# Reading a Nanobody Interface on a Helix-Turn-Helix Domain

The target is a helix-turn-helix domain protein from Bacteroidota, a fold best known for binding DNA. The binder is a nanobody, a single antibody domain that reaches its target mainly through three loops, CDR1 to CDR3. No binding has been measured for anything described here; every structure and every effect is a computed prediction. Residues are numbered sequentially along each chain, not by an antibody scheme.

Target sequence: MDKPMNRIKEVLEEKGIKQTWLAEKLGKSFSIVNSYVCNRRQASLESLFQIAEILGVKPRDLIE

Starting nanobody: QVQLVESGGGLVQAGGTLKLSCAASGSVSSIFSMAWYRQAPGKQRELVASIFRDGVTNYADSVKGRFTISKDNAENTLYLRMNSLKPEDTAVYYCKAAVISGWDLDPYWGQGTQVTVSS

Predicted structure:
């Protein structure tokens, strides 16, 4: 089974948003957010919903 | 289905205080987050403050330190306490709920309540 991928990196790049800014808005460390972006850790559905709301996208935009 | 009804808007002098309320009804157990947005004439609707169901809050830079978002989960009512109001805060304020629908979040909006801050 291939490692699950998310589109968080792509969406941040499209919107010109830094990982440090996203980490601040989530109340999480940069290391945790970077782990999501680099596929070292998968975000929970709860975290994906929070990320989607902060970035102004649909949750599906972060998976597809 | 979620219905949102805002109240508490009005006319206030600069430096004053208002407290907005948003009563949520319907399928309230599926609410993931709630937020206040505002729209001044000729401007885009902007986020003022939000609260996730885990209690994490976010504020626009322009309102930090002056506004406080809170939610009463027993009454399913969202609040915005607005202190030190400025004329620039004049807008229609909208309550929003993001409701879980499978793998998506569906937005629901209230009708809005007018806040007018006179100098």
């Amino acid at each position: 089974m291939d490692k699950p991928m998310n589109r968080i990196k792509e969406v941040l790049e499209e919107k010109g948003i830094k990982q440090t800014w996203l980490a601040e808005k989530l109340g999480k460390s940069f290391s945790i957010v970077n782990s999501y972006v680099c596929n070292r850790r998968q975000a929970s559905l709860e975290s994906l919903f929070q990320i989607a709301e902060i970035l102004g996208v649909k949750p599906r935009d972060l998976i597809e | 289905q979620v219905q949102l009804v805002e109240s508490g808007g009005g006319l206030v002098q600069a430096g004053g205080t208002l407290k907005l309320s948003c009563a949520a009804s319907g399928s309230v157990s599926s609410i993931f987050s709630m937020a206040w947005y505002r729209q001044a004439p000729g401007k885009q609707r902007e986020l003022v403050a939000s609260i996730f169901r885990d209690g994490v809050t976010n504020y626009a830079d322009s309102v930090k330190g002056r506004f406080t978002i809170s939610k009463d989960n027993a009454e399913n009512t969202l609040y915005l306490r607005m202190n030190s109001l400025k004329p620039e805060d004049t807008a229609v304020y909208y309550c929003k709920a993001a409701v879980i629908s499978g793998w998506d979040l569906d937005p629901y909006w209230g009708q809005g309540t007018q806040v007018t801050v006179s100098s």

How does the starting design sit? In the model it lies mostly against target helices. CDR3 supplies I100 against F49, W103 against L45, and L105 against F49 and P59, while its K96 forms a salt bridge with E53. In CDR2, F52 rests on Q50, E53 and I54, R53 pairs with E46, D54 hydrogen-bonds to Q50, and the side chain of N58 hydrogen-bonds to the backbone of K25. CDR1 adds F32, against E46, F49 and Q50, and S33, hydrogen-bonded to E53. Framework residue K64 lies near K25, a like charge. This design is the first baseline. Each substitution below is tested on the baseline of the moment, which changes only when a design improves on it.

## Design 1: D54N

What happens when D54 in CDR2 gives up its negative charge but keeps a similar size? D54N is predicted to be neutral, and the baseline stays as it was. D54 hydrogen-bonds to the target's Q50; N54 hardly meets it, and the K96 salt bridge with E53 also disappears. The lost contacts would suggest some harm, so they do not explain the result.

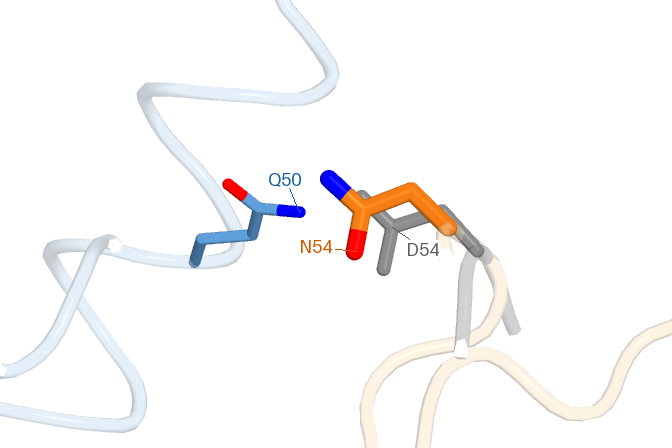
Close-up of D54N near target residue Q50, with the old side chain in gray, the new one in orange and the target's residues in blue. Dashes in these pictures mark polar contacts in a single prediction; the text goes by what most predictions agree on, which may be fewer bonds.

## Design 2: L105I

Can L105, near the end of CDR3, be exchanged for its isomer isoleucine? The prediction for L105I is neutral, so the baseline is kept. Both side chains touch F49 and P59 of the target, probably because they are equally greasy and alike in size. W103 picks up F49, P59 and I63 in this model, yet no overall gain follows.

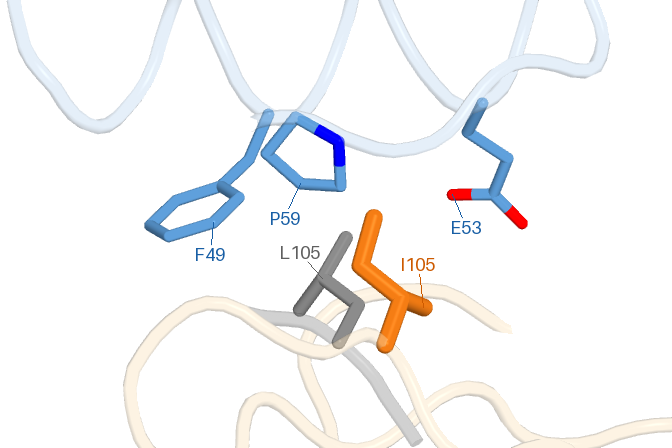
Close-up of L105I with target residues F49, E53 and P59.

## Design 3: I100T

Does CDR3 position 100 need a fully nonpolar side chain? I100T is predicted to be neutral and is not carried forward. I100 leans on the target's F49, and so does T100. Threonine is more polar but still has a methyl group to offer, which may be enough here.

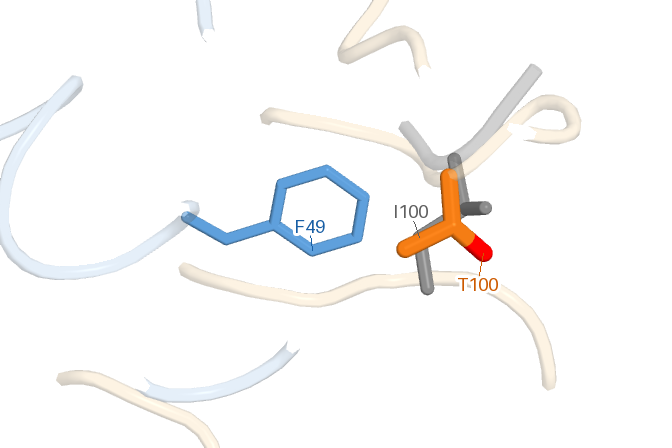
Close-up of I100T with target residue F49.

## Design 4: L105R

What if L105 becomes a long, positively charged arginine? L105R is predicted to be strongly deleterious, and the baseline is unchanged. L105 sits against F49 and P59 of the target, whereas the variant yields no dependable placement, so no contacts can be read for R105. A likely reason is that a charge is costly to bury against nonpolar side chains.

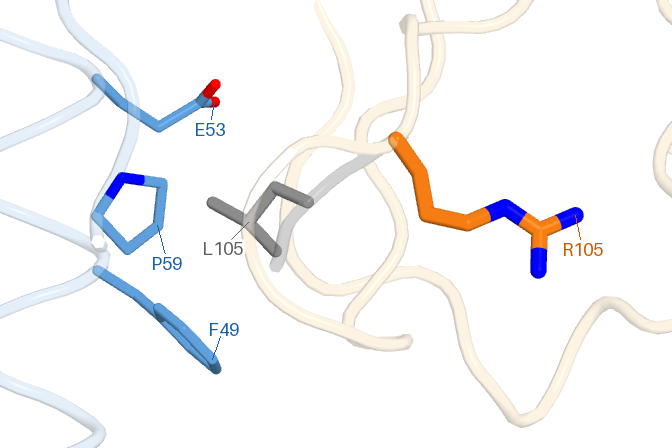
Close-up of L105R, laid onto the earlier design's pose, with target residues F49, E53 and P59.

## Design 5: W103F

How does CDR3 respond when the large aromatic W103 is replaced by the smaller F103? W103F is predicted to be beneficial and becomes the new baseline. W103 touches only L45 of the target, while F103 reaches L45, P59, R60 and I63. The smaller ring may simply fit better among these residues while staying aromatic and nonpolar.

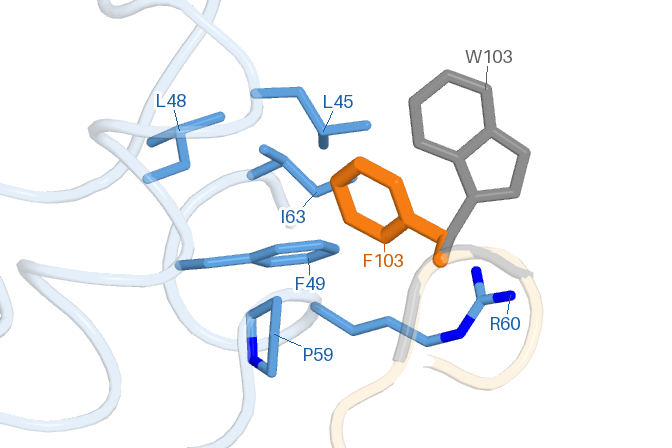
Close-up of W103F with target residues L45, L48, F49, P59, R60 and I63.

## Design 6: F52H

Can histidine stand in for F52, the aromatic residue of CDR2? F52H is predicted to be strongly deleterious, so F52 remains in the baseline. F52 covers parts of Q50, E53 and I54 on the target; with H52 the model no longer settles on a trustworthy arrangement. Histidine keeps a ring but is more polar, which probably suits this contact poorly.

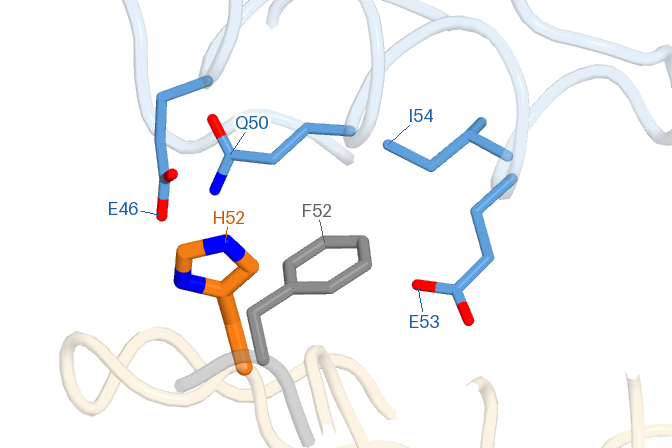
Close-up of F52H with target residues E46, Q50, E53 and I54.

## Design 7: F52M

Is a flexible, nonpolar methionine a fair replacement for F52? F52M is predicted to be deleterious, though less severely than F52H, and the baseline stands. Of the target residues Q50, E53 and I54 that F52 touches, M52 keeps only E53. N58 also loses its contacts with K25, and F103 loses P59. Methionine is nonpolar but lacks the ring, which may be why the contact shrinks.

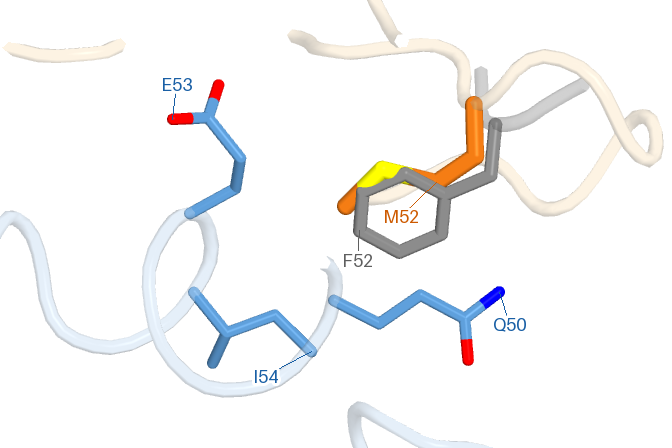
Close-up of F52M with target residues Q50, E53 and I54.

## Design 8: D54E and Y59M

What follows when two CDR2 residues change together, D54 to the longer acid glutamate and Y59 to methionine? The pair is predicted to be deleterious and is set aside. E54 keeps the hydrogen bond to the target's Q50 but comes close to E46, a like charge that may repel it. M59 makes a backbone hydrogen bond to K25, where Y59 has only a marginal contact. F103 loses P59 and R60. The two substitutions cannot be judged separately.

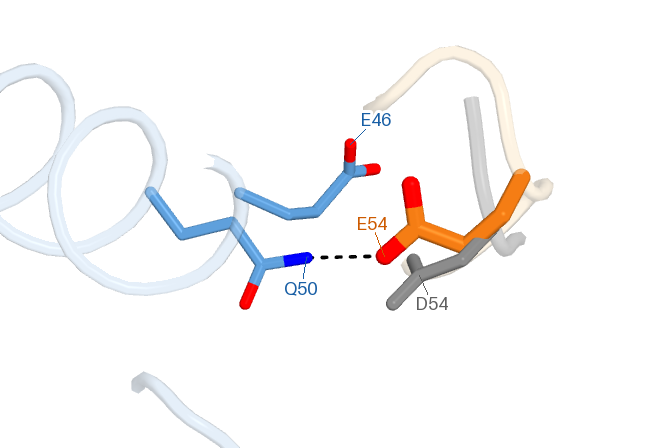
Close-up of D54E with target residues E46 and Q50.

## Design 9: F52N and G102L

How does the interface take a small polar residue at position 52 in CDR2 together with a bulkier, greasy one at position 102 in CDR3? F52N with G102L is predicted to be strongly deleterious, and the baseline is retained. F52 rests on Q50, E53 and I54, while G102 only grazes F49; no reliable pose emerges for the variant. Asparagine lacks phenylalanine's nonpolar surface, but this design alone cannot say which substitution does the damage.

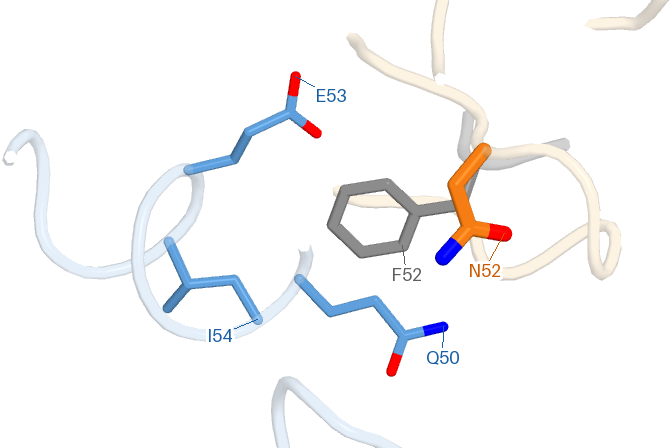
Close-up of F52N with target residues Q50, E53 and I54.

## Design 10: F103R and L105H

What becomes of CDR3 when F103 turns into arginine and L105 into histidine? Together they are predicted to be strongly deleterious, and neither is kept. In the baseline, F103 touches L45, P59, R60 and I63 of the target, and L105 touches F49, E53 and P59. The variant has no pose worth interpreting. Two nonpolar side chains are replaced by polar ones at once, a plausible cause, though their shares cannot be separated.

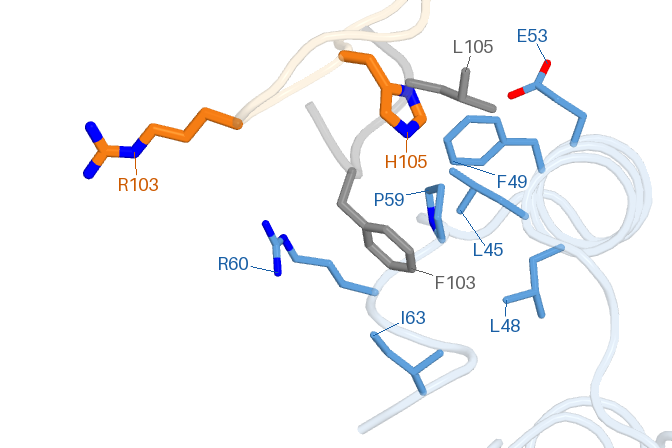
Close-up of L105H and F103R, laid onto the earlier design's pose, with target residues L45, L48, F49, E53, P59, R60 and I63.

## Design 11: F52N

And F52N by itself, with G102 left alone? It too is predicted to be strongly deleterious, and F52 stays. The contacts of F52 with the target's Q50, E53 and I54 can no longer be placed reliably. F52N is therefore harmful without G102L, which fits the loss of a large nonpolar ring. The effect of G102L remains unknown.

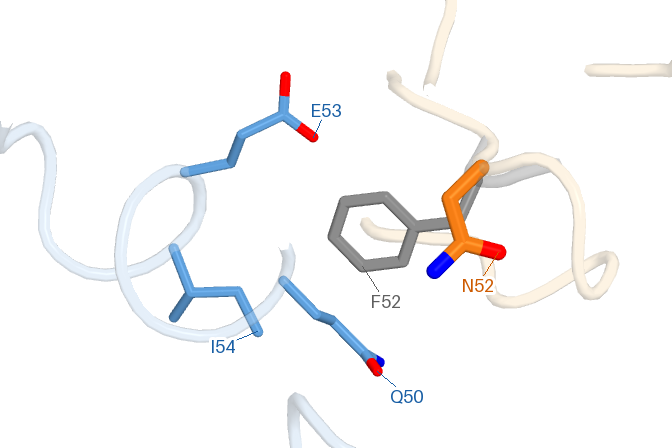
Close-up of F52N with target residues Q50, E53 and I54.

## Design 12: F52S

Would serine, smaller still, be accepted at position 52? The prediction for F52S is strongly deleterious, leaving the baseline untouched. Where F52 meets Q50, E53 and I54 of the target, S52 has no dependable position. Serine is small and polar, so it can replace little of the nonpolar surface that is lost.

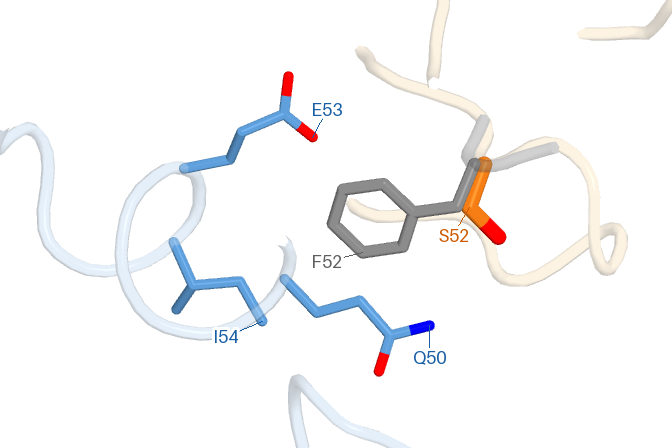
Close-up of F52S with target residues Q50, E53 and I54.

## Design 13: F32L and L105G

What does the model make of a changed CDR1 and a changed CDR3, F32 to leucine and L105 to glycine? This combination is predicted to be strongly deleterious and is dropped. F32 touches E46, F49, Q50 and E53 on the target, and L105 touches F49, E53 and P59; neither replacement is placed with any certainty. Glycine has no side chain to fill the space of L105, a possible cause, but the pair does not isolate it.

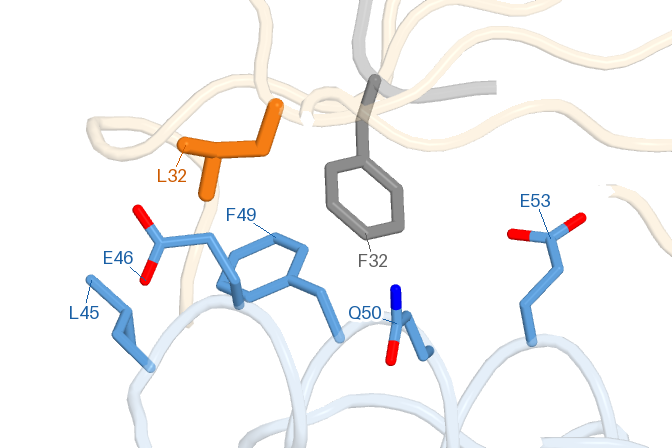
Close-up of F32L with target residues L45, E46, F49, Q50 and E53.

## Design 14: F103K

Can lysine take over from F103 in CDR3? F103K is predicted to be neutral, so F103 stays in the baseline. F103 sits against L45, P59, R60 and I63 of the target, while K103 makes only slight contact with L45, F49 and P59. The weaker contacts do not account for the unchanged prediction.

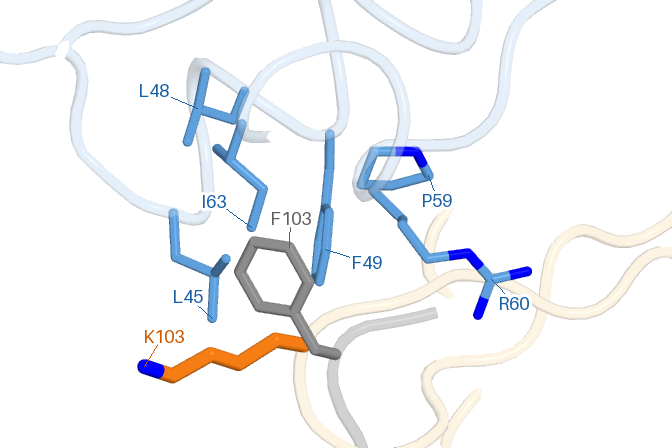
Close-up of F103K with target residues L45, L48, F49, P59, R60 and I63.

## Design 15: K96R and V99I

What do two conservative CDR3 changes do, K96 to arginine and V99 to isoleucine? The pair is predicted to be beneficial, and both enter the baseline. R96 keeps the salt bridge with the target's E53, as expected when one positive charge replaces another. Position 99 has no steady target contact before or after. Elsewhere, K64 gains a salt bridge with E24, and F103 gains L48. The credit cannot be divided.

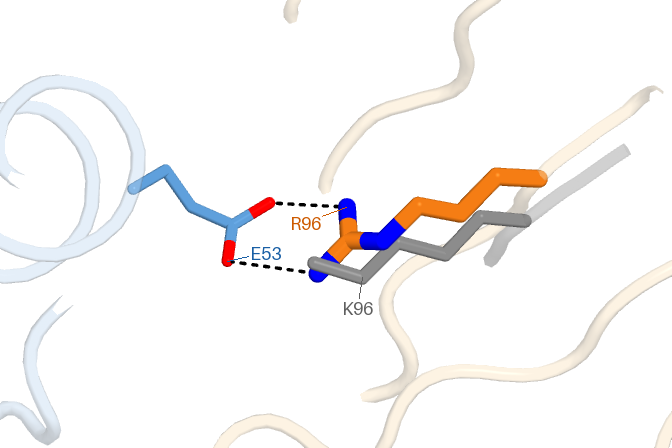
Close-up of K96R with target residue E53.

## Design 16: F32L

How does F32L in CDR1 fare when L105 is left in place? Here it is predicted to be beneficial and joins the baseline. F32 touches E46, F49, Q50 and E53 of the target; L32 keeps F49 and Q50. V56 in CDR2 gains L26 and G27, while K64 loses its salt bridge with E24. The smaller side chain may let the loops settle differently, but the contacts give no clear reason. The result also points towards L105G as the trouble in design 13, with the caution that the baseline has changed since.

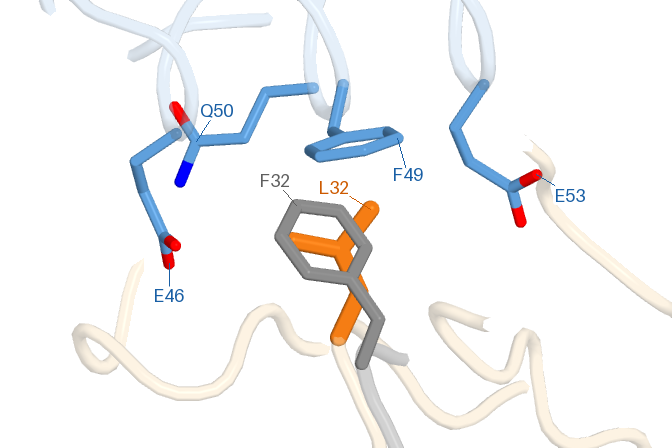
Close-up of F32L with target residues E46, F49, Q50 and E53.

## Design 17: L105V

Is valine, slightly smaller than leucine, enough at position 105? L105V is predicted to be deleterious, and L105 is kept. L105 reaches F49, E53 and P59 of the target, but V105 reaches only F49, probably because it is shorter. F103 gains F49, while S33 loses its hydrogen bond to E53.

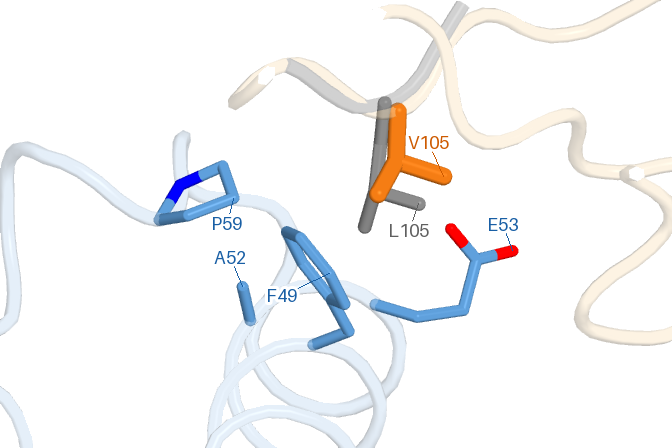
Close-up of L105V with target residues F49, A52, E53 and P59.

## Design 18: A98I

What does a larger nonpolar side chain do at position 98 in CDR3? A98I is predicted to be beneficial and is carried into the baseline. A98 scarcely meets the target's E53, whereas I98 rests against it, likely because it has more surface to offer. F103 also gains F49, and L105 gains A52.

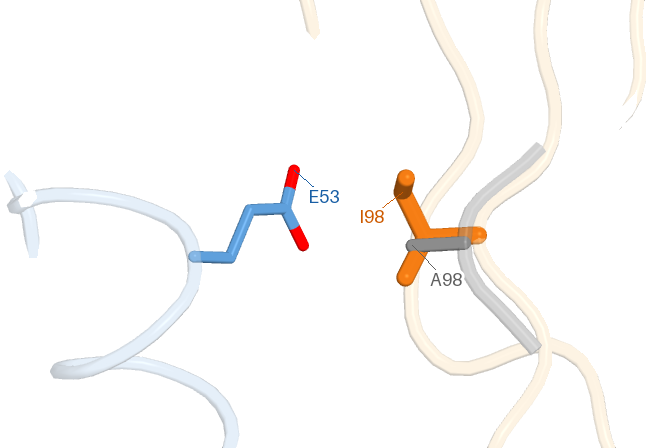
Close-up of A98I with target residue E53.

## The best design and its lessons

The last baseline is the best design overall. It carries F32L, K96R, A98I, V99I and W103F, and is predicted to be strongly beneficial relative to the start.

Final nanobody: QVQLVESGGGLVQAGGTLKLSCAASGSVSSILSMAWYRQAPGKQRELVASIFRDGVTNYADSVKGRFTISKDNAENTLYLRMNSLKPEDTAVYYCRAIIISGFDLDPYWGQGTQVTVSS

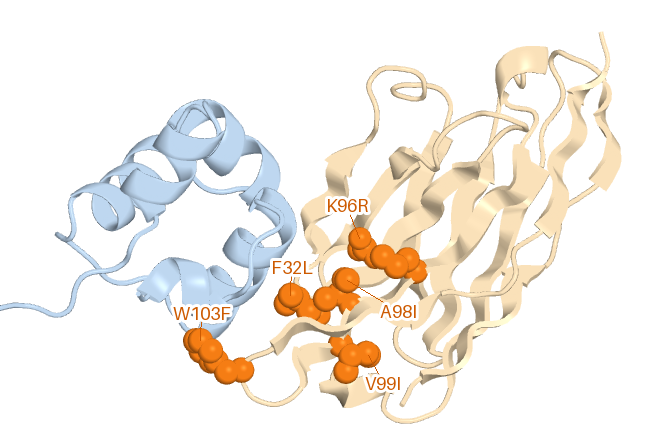
The whole final complex, with the target in pale blue, the binder in pale orange and the side chains that differ from the start as orange spheres.

What does this target want from a binder? The predictions favor nonpolar side chains against the patch formed by L45, L48, F49, A52, P59 and I63, with charged and polar partners around it.

Binder position 52 is the most demanding: phenylalanine is favored, methionine is worse, and histidine, asparagine and serine are much worse. Position 105 favors leucine, with isoleucine neutral in an earlier baseline; valine falls short and arginine is strongly disfavored. Histidine and glycine there appear only in failing pairs. Position 103 favors phenylalanine over tryptophan, yet lysine is neutral, so a positive charge is not always penalized there. Position 100 accepts isoleucine or threonine.

Leucine is favored at position 32 and isoleucine at 98. At 96, a positive charge suits the target's E53, although arginine's advantage over lysine is untested apart from V99I. At 54, aspartate and asparagine come out equal, while glutamate, seen only alongside Y59M, risks crowding E46. R53, paired with E46, and N58, bonded to K25, look useful but are never varied.

The main things to avoid are small or polar replacements for F52, and shortening L105 or giving it a charge.